Designing a minibinder against sirohydrochlorin cobaltochelatase

The binder covers a surface formed by two helical stretches and their adjoining loops on sirohydrochlorin cobaltochelatase from Enterobacteriaceae. The patch mixes hydrophobic side chains with polar ones.

Target sequence: MKKALLVVSFGTSYHDTCEKNIVACERDLAASCPDRDLFRAFTSGMIIRKLRQRDGIDIDTPFQALQKLAAQGYQDVAIQSLHIINGDEYEKIVREVQTLRPLFTRLTLACRC

Starting minibinder sequence: SPEEEEEEEEEEEEEERTVRMILKILRKKLKNGDPVAIEDIREYAEQVKNPKLRRMVYRFLREIA

Computed backbone of the complex, before any changes:
């Protein structure tokens, strides 16, 4: 069974300390879940657009990432947030998880500070 | 109000795209022999607002039963 770890953050368009912190967190989480393939998603549409326009880098939103993971045959996806998700953003992710749940055997959402 | 109608049309279009995307992926999973969760699909169908799209999901469930 293919298992994924989807690490969600607000995102950054800087190639500096903020990016290094995100990468370090992703690495630590991946190390704690060696049976899961690591994937990244950003919640900020503005950052996603800036990375695409400026750097040619494509980063998915959580919804897009989950759709791709389902299409790639991932059956067990754990979603881990790197930051406190405000109420509106949290409600949106929860709705998206509920909508996409029929695509997965297991889809779990964990949010932390 | 015209603003409420435009918002409702956008929601209906988004729901249609989502239903079609979900069914497309589910058909791919079945073709590949991957498991599908019948109960989760039925629960999803019950939450689809557009009756035509809801019937489409129920028809899919009937086909795979």
């Amino acid at each position: 069974m293919k298992k994924a770890l989807l690490v969600v953050s607000f995102g950054t368009s800087y190639h500096d300390t903020c990016e290094k912190n995100i990468v370090a967190c992703e690495r630590d989480l991946a190390a704690s879940c060696p049976d899961r393939d690591l994937f990244r998603a950003f919640t900020s549409g503005m950052i996603i657009r800036k990375l695409r326009q400026r750097d040619g880098i494509d980063i998915d939103t959580p919804f897009q990432a989950l759709q791709k993971l389902a299409a790639q045959g991932y059956q067990d996806v754990a979603i881990q947030s790197l930051h406190i998700i405000n109420g509106d953003e949290y409600e949106k992710i929860v709705r998206e998880v509920q909508t996409l749940r029929p695509l997965f055997t297991r889809l779990t959402l964990a949010c932390r500070c | 109000s015209p603003e409420e109608e435009e918002e409702e049309e956008e929601e209906e279009e988004e729901e249609e795209r989502t239903v079609r995307m979900i069914l497309k992926i589910l058909r791919k999973k079945l073709k590949n022999g991957d498991p599908v969760a019948i109960e989760d699909i039925r629960e999803y169908a019950e939450q689809v607002k557009n009756p035509k799209l809801r019937r489409m999901v129920y028809r899919f469930l009937r086909e795979i039963a």

The structures and binding effects described here are predictions, and none has been measured.

Initially, the binder's first helix sets Met21 against the target's Gln67, Ile22 against Thr99 and Leu103, Ile25 against Ala70 and Leu103, and Leu26 against Leu103, while Lys28 hydrogen-bonds to the backbone of Ala71. The binder's loop residue Pro35 meets Gln75, and its second helix rests Asp40 and Tyr44 on Pro102. Each candidate carries substitutions in the binder and is compared with the parent sequence, the best design so far.

The first candidate, I22T, is predicted to destabilize the complex greatly. Ile22 lies against the target's Thr99 and Leu103, whereas the threonine version cannot be placed reliably. A smaller, more polar side chain probably suits this hydrophobic spot poorly.

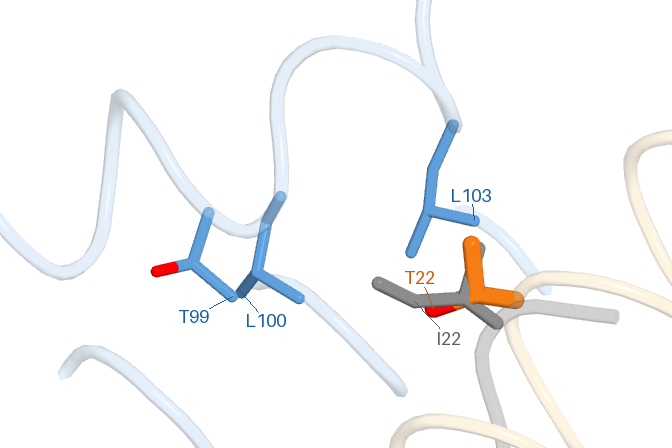
I22T near the target's Thr99, Leu100 and Leu103, with the old side chain gray, the new one orange and target residues blue. These views use one predicted model apiece and draw its polar contacts as dashes; the text goes by what most predictions agree on, which may be fewer bonds.

M21Y is expected to be a weaker binder. Methionine rests on the target's Gln67, and with tyrosine the binding arrangement is uncertain. A rigid ring may fit less readily than a flexible chain.

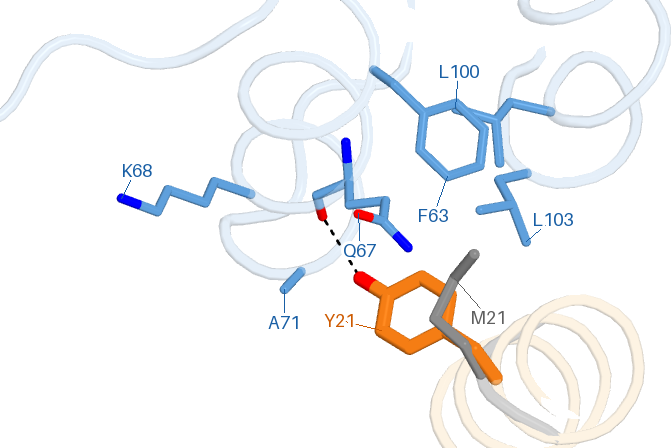
M21Y beside the target's Phe63, Gln67 and Ala71.

Together, I22L/D40L are predicted to destabilize the complex. The original residues meet the target's Thr99 and Leu103 from the first helix and Pro102 from the second. The candidate has no dependable structure, and neither substitution can be blamed alone.

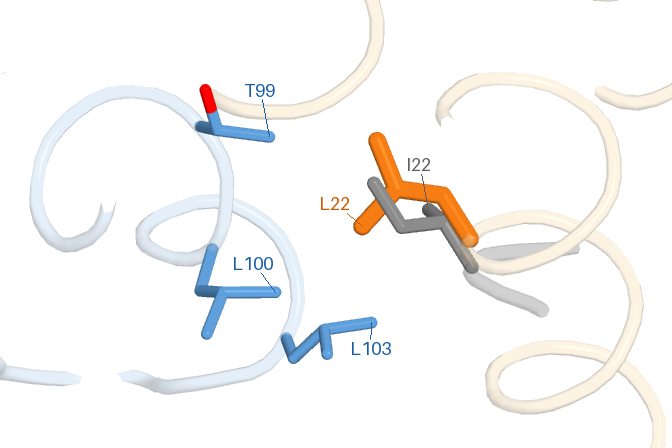
I22L with the target's Thr99, Leu100 and Leu103.

K28M/Q47M is expected to be a stronger binder. Met28 trades lysine's backbone hydrogen bond for packing against the target's Ala71. In the second helix, Met47 reaches Gln98, where glutamine had no lasting partner, and the binder's Ile22 also gains Leu100. Added nonpolar contact may explain the benefit, though the two contributions cannot be separated. Both methionines enter the parent sequence.

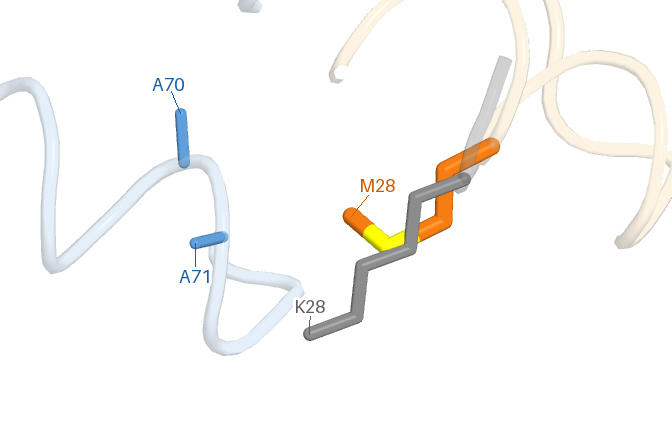
K28M beside the target's Ala70 and Ala71.

Y44F is predicted to destabilize the complex. Tyr44 now lies across the target's Thr99 and Pro102, but phenylalanine keeps only Thr99. The hydroxyl may extend or position the ring so that it meets the proline.

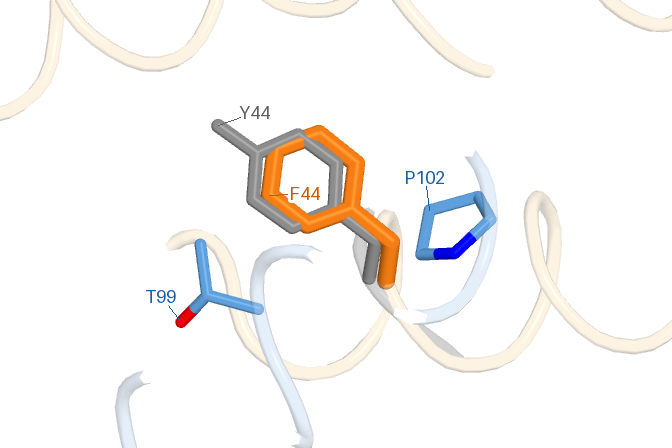
Y44F with the target's Thr99 and Pro102.

In the binder's loop, A37V is predicted to stabilize the complex. Neither alanine nor valine touches the target consistently here, so contacts do not explain the gain. Val37 joins the parent sequence.

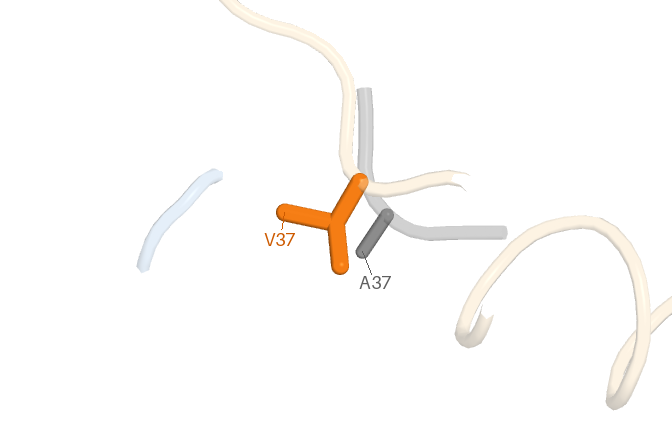
A37V, with no target residue close enough to be drawn.

With I25K, a much weaker binder is expected. Ile25 sits against the target's Ala70 and Leu103, while the lysine candidate finds no convincing placement. Burying a charge between these nonpolar side chains is probably costly.

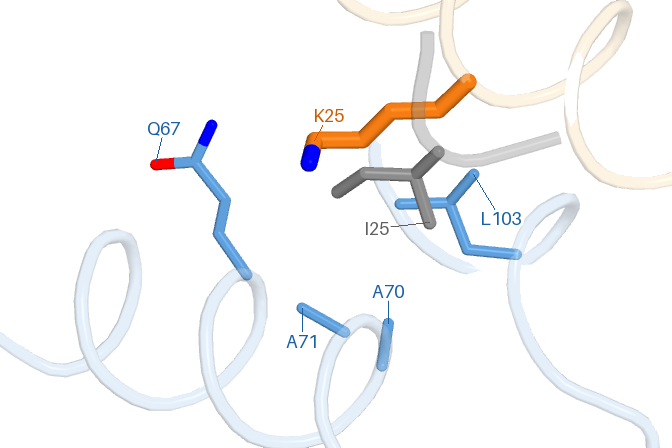
I25K among the target's Gln67, Ala70, Ala71 and Leu103.

M21L is predicted to destabilize the complex substantially. In the current parent sequence, Met21 spans the target's Phe63 and Gln67, and leucine retains only Gln67. Hydrophobicity alone seems insufficient, as the shorter, branched chain apparently misses the aromatic ring.

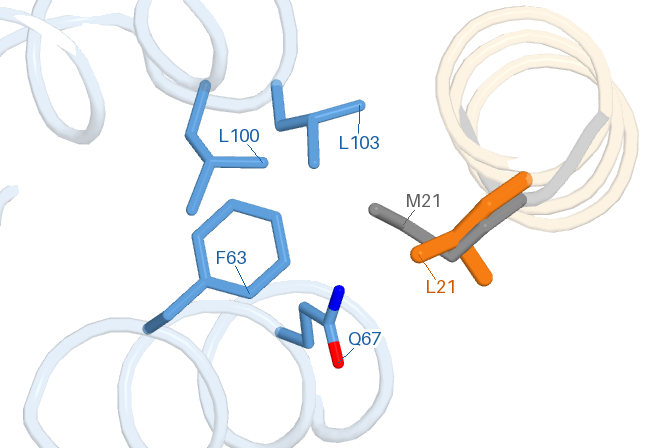
M21L near the target's Phe63 and Gln67.

Y44L is expected to be a far weaker binder. Leucine holds the target's Thr99 but loses Pro102, and other contacts shift. The binder's Met21 exchanges Phe63 for Leu103, Leu26 exchanges Leu103 for Pro102, Ile25 leaves Ala70, and Asp40 gains Arg101. This suggests that the tyrosine helps seat the whole binder.

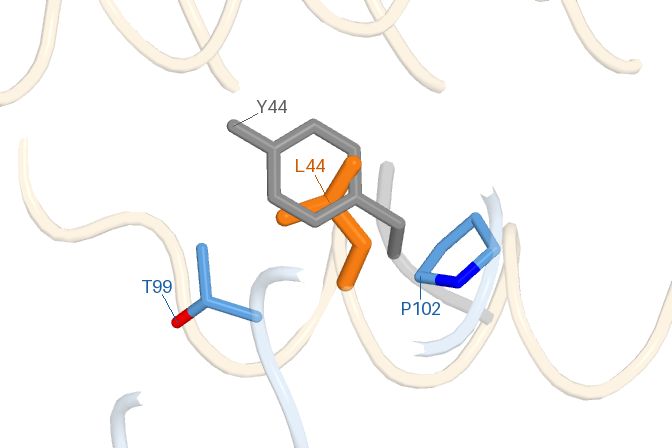
Y44L with the target's Thr99 and Pro102.

The loop substitution P35I is predicted to destabilize the complex. Proline nestles against the target's Gln75, whereas isoleucine has no consistent partner. Proline's restricted backbone may hold the loop in a shape that allows this contact.

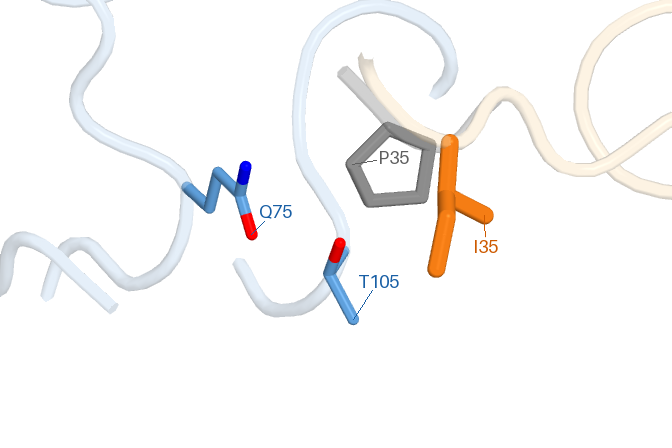
P35I near the target's Gln75 and Thr105.

For M21E, the prediction is a strongly destabilized complex. Glutamate loses the target's Phe63 and only grazes Gln67, and a new contact between the binder's Lys29 and Leu103 does not compensate. A carboxylate is probably a poor neighbor for the hydrophobic ring.

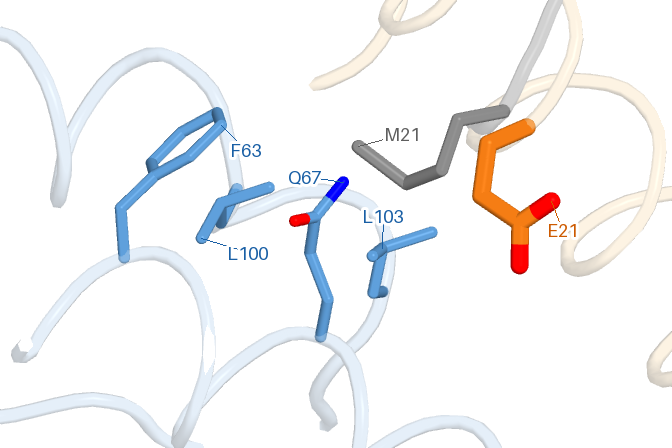
M21E among the target's Phe63, Gln67, Leu100 and Leu103.

D34M is expected to be a weaker binder. The loop aspartate only brushes the target's Gln75, while methionine lies against both Gly73 and Gln75. The contacts do not account for the loss, a reminder that touching more of the target need not help.

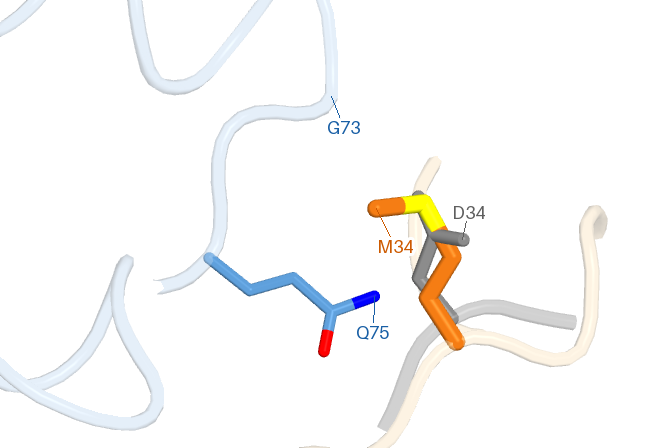
D34M beside the target's Gly73 and Gln75.

I22L/I41A is predicted to destabilize the complex severely. Ile22 engages the target's Thr99, Leu100 and Leu103, while Ile41, in the second helix, skims Pro102. The candidate's placement is uncertain. Altered branching at 22, lost bulk at 41, or both could be responsible.

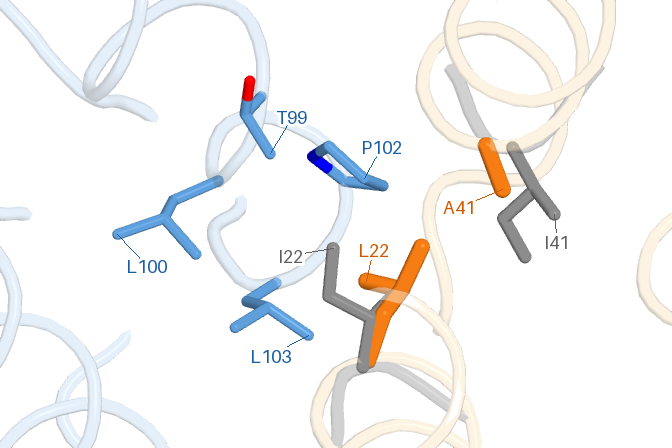
I22L/I41A laid onto the earlier design's pose, with the target's Thr99, Leu100, Pro102 and Leu103.

T18L is expected to be a much weaker binder. Thr18, in the first helix, makes only glancing contact with the target's Phe63 and Thr99, and leucine yields no trustworthy arrangement. There may be little room for a larger side chain.

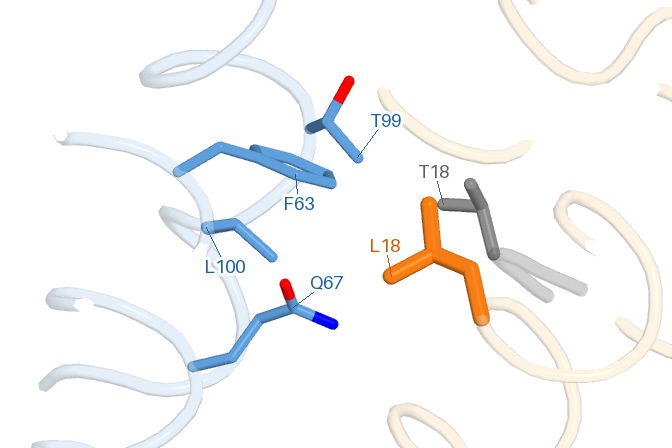
T18L near the target's Phe63 and Thr99.

M21P is predicted to destabilize the complex greatly. It removes the side chain that spans the target's Phe63 and Gln67, and no reliable complex emerges. Proline also lacks the backbone amide hydrogen that a helix needs, so it may distort the first helix.

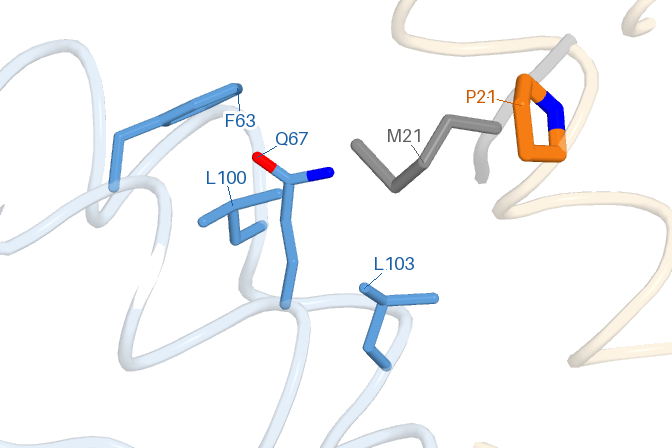
M21P laid onto the earlier design's pose, near the target's Phe63 and Gln67.

A far weaker binder is expected from T18K/D34H. The original residues lightly touch the target, Thr18 at Phe63 and Thr99 and Asp34 at Gln75, and the new arrangement is unresolved. Lysine could crowd position 18, as leucine may, but the histidine could also contribute.

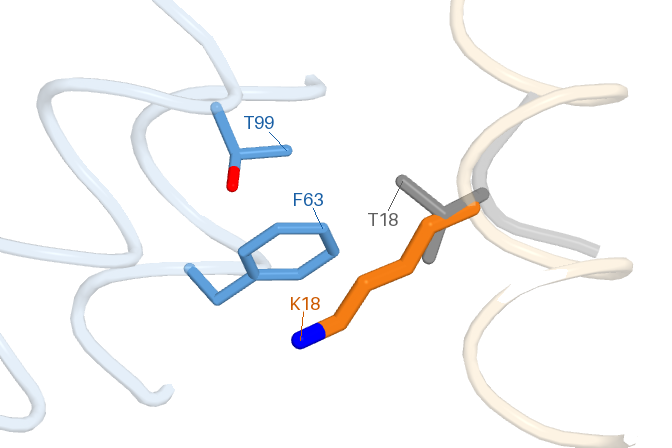
T18K near the target's Phe63 and Thr99.

D40H is predicted to stabilize the complex. Aspartate rests on the target's Pro102, whereas histidine hydrogen-bonds to Arg101 and the backbone of Phe104 and packs against Arg101 and Thr105. Its ring offers both polar atoms and a flat face, which seems to suit this junction of helix and loop. The binder's Ile22 also gains Pro102, and Lys29 meets Ala70, hydrogen-bonding to its backbone. His40 is carried into the parent sequence.

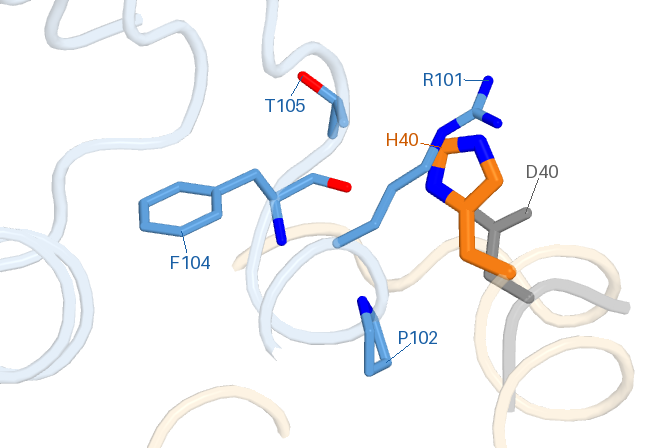
D40H with the target's Arg101, Pro102, Phe104 and Thr105.

I22V is expected to be a weaker binder. Isoleucine now touches the target's Thr99, Leu100, Pro102 and Leu103, but valine, one carbon smaller, keeps only Leu103. The binder's Lys29 gains packing and a backbone hydrogen bond with Leu103, apparently too little to offset an underfilled site.

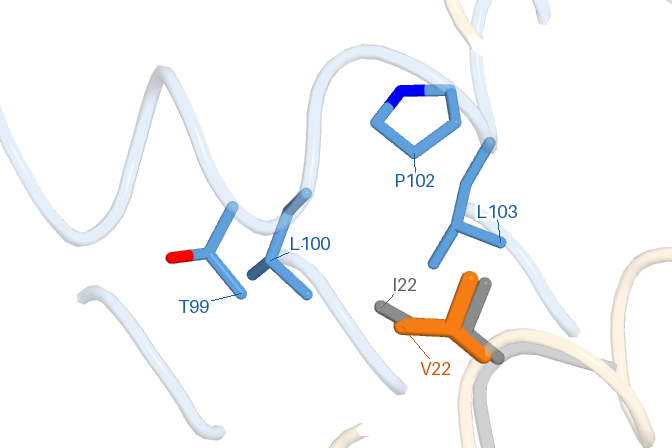
I22V among the target's Thr99, Leu100, Pro102 and Leu103.

M47K is predicted to leave the stability of the complex about unchanged. Lysine gives up methionine's contact with the target's Gln98, while the binder's Met21 gains Leu100 and Lys29 loses its packing against Ala70. The Gln98 contact therefore seems dispensable in this setting. The parent sequence keeps Met47.

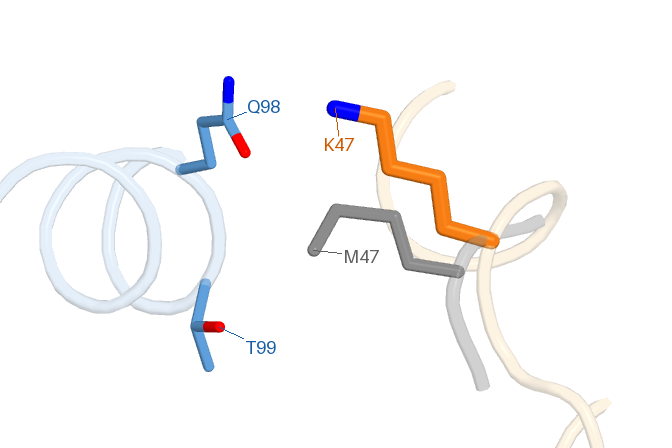
M47K near the target's Gln98 and Thr99.

The best design overall carries K28M/A37V/D40H/Q47M. It is expected to be a much stronger binder than the starting design, and its interface is modelled with confidence. In this complex, the binder's Pro35 and Val37 both touch the target's Thr105, and its Glu43 forms a salt bridge with Arg101. Met28 is no longer among the steady contacts.

Final sequence: SPEEEEEEEEEEEEEERTVRMILKILRMKLKNGDPVVIEHIREYAEMVKNPKLRRMVYRFLREIA

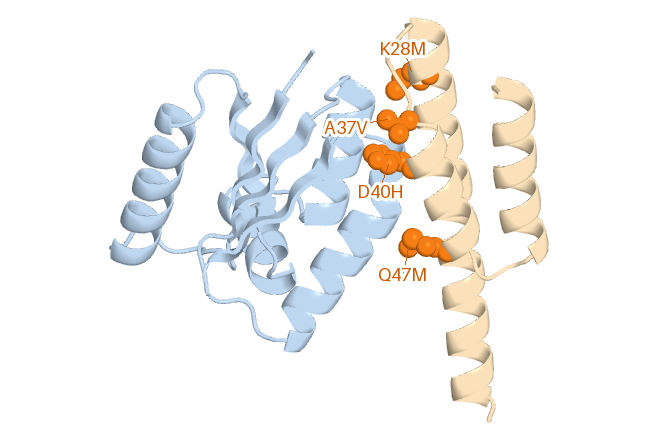
The whole final complex, with the target pale blue, the binder pale orange and side chains that differ from the start as orange spheres.

For this target, the predictions favor closely fitted hydrophobic side chains on the binder's first helix. Long, flexible Met21 spans the target's Phe63 and Gln67, Ile22 fills the site formed by Thr99, Leu100, Pro102 and Leu103, and Ile25 covers Ala70 and Leu103, with Leu26 alongside. On the second helix, they favor Tyr44 across Thr99 and Pro102, and His40 for packing and hydrogen bonding around Arg101, Phe104 and Thr105. The binder's loop fares best with Asp34, Pro35 and Val37. The methionines at 28 and 47 are favored as a pair, although 47 also tolerates lysine.

The predictions disfavor charge at binder positions 21 and 25, smaller side chains at 22, extra bulk at 18 and proline at 21. Even conservative replacements of Met21, Ile22 or Tyr44 are expected to weaken binding, so shape appears to matter here as much as hydrophobicity.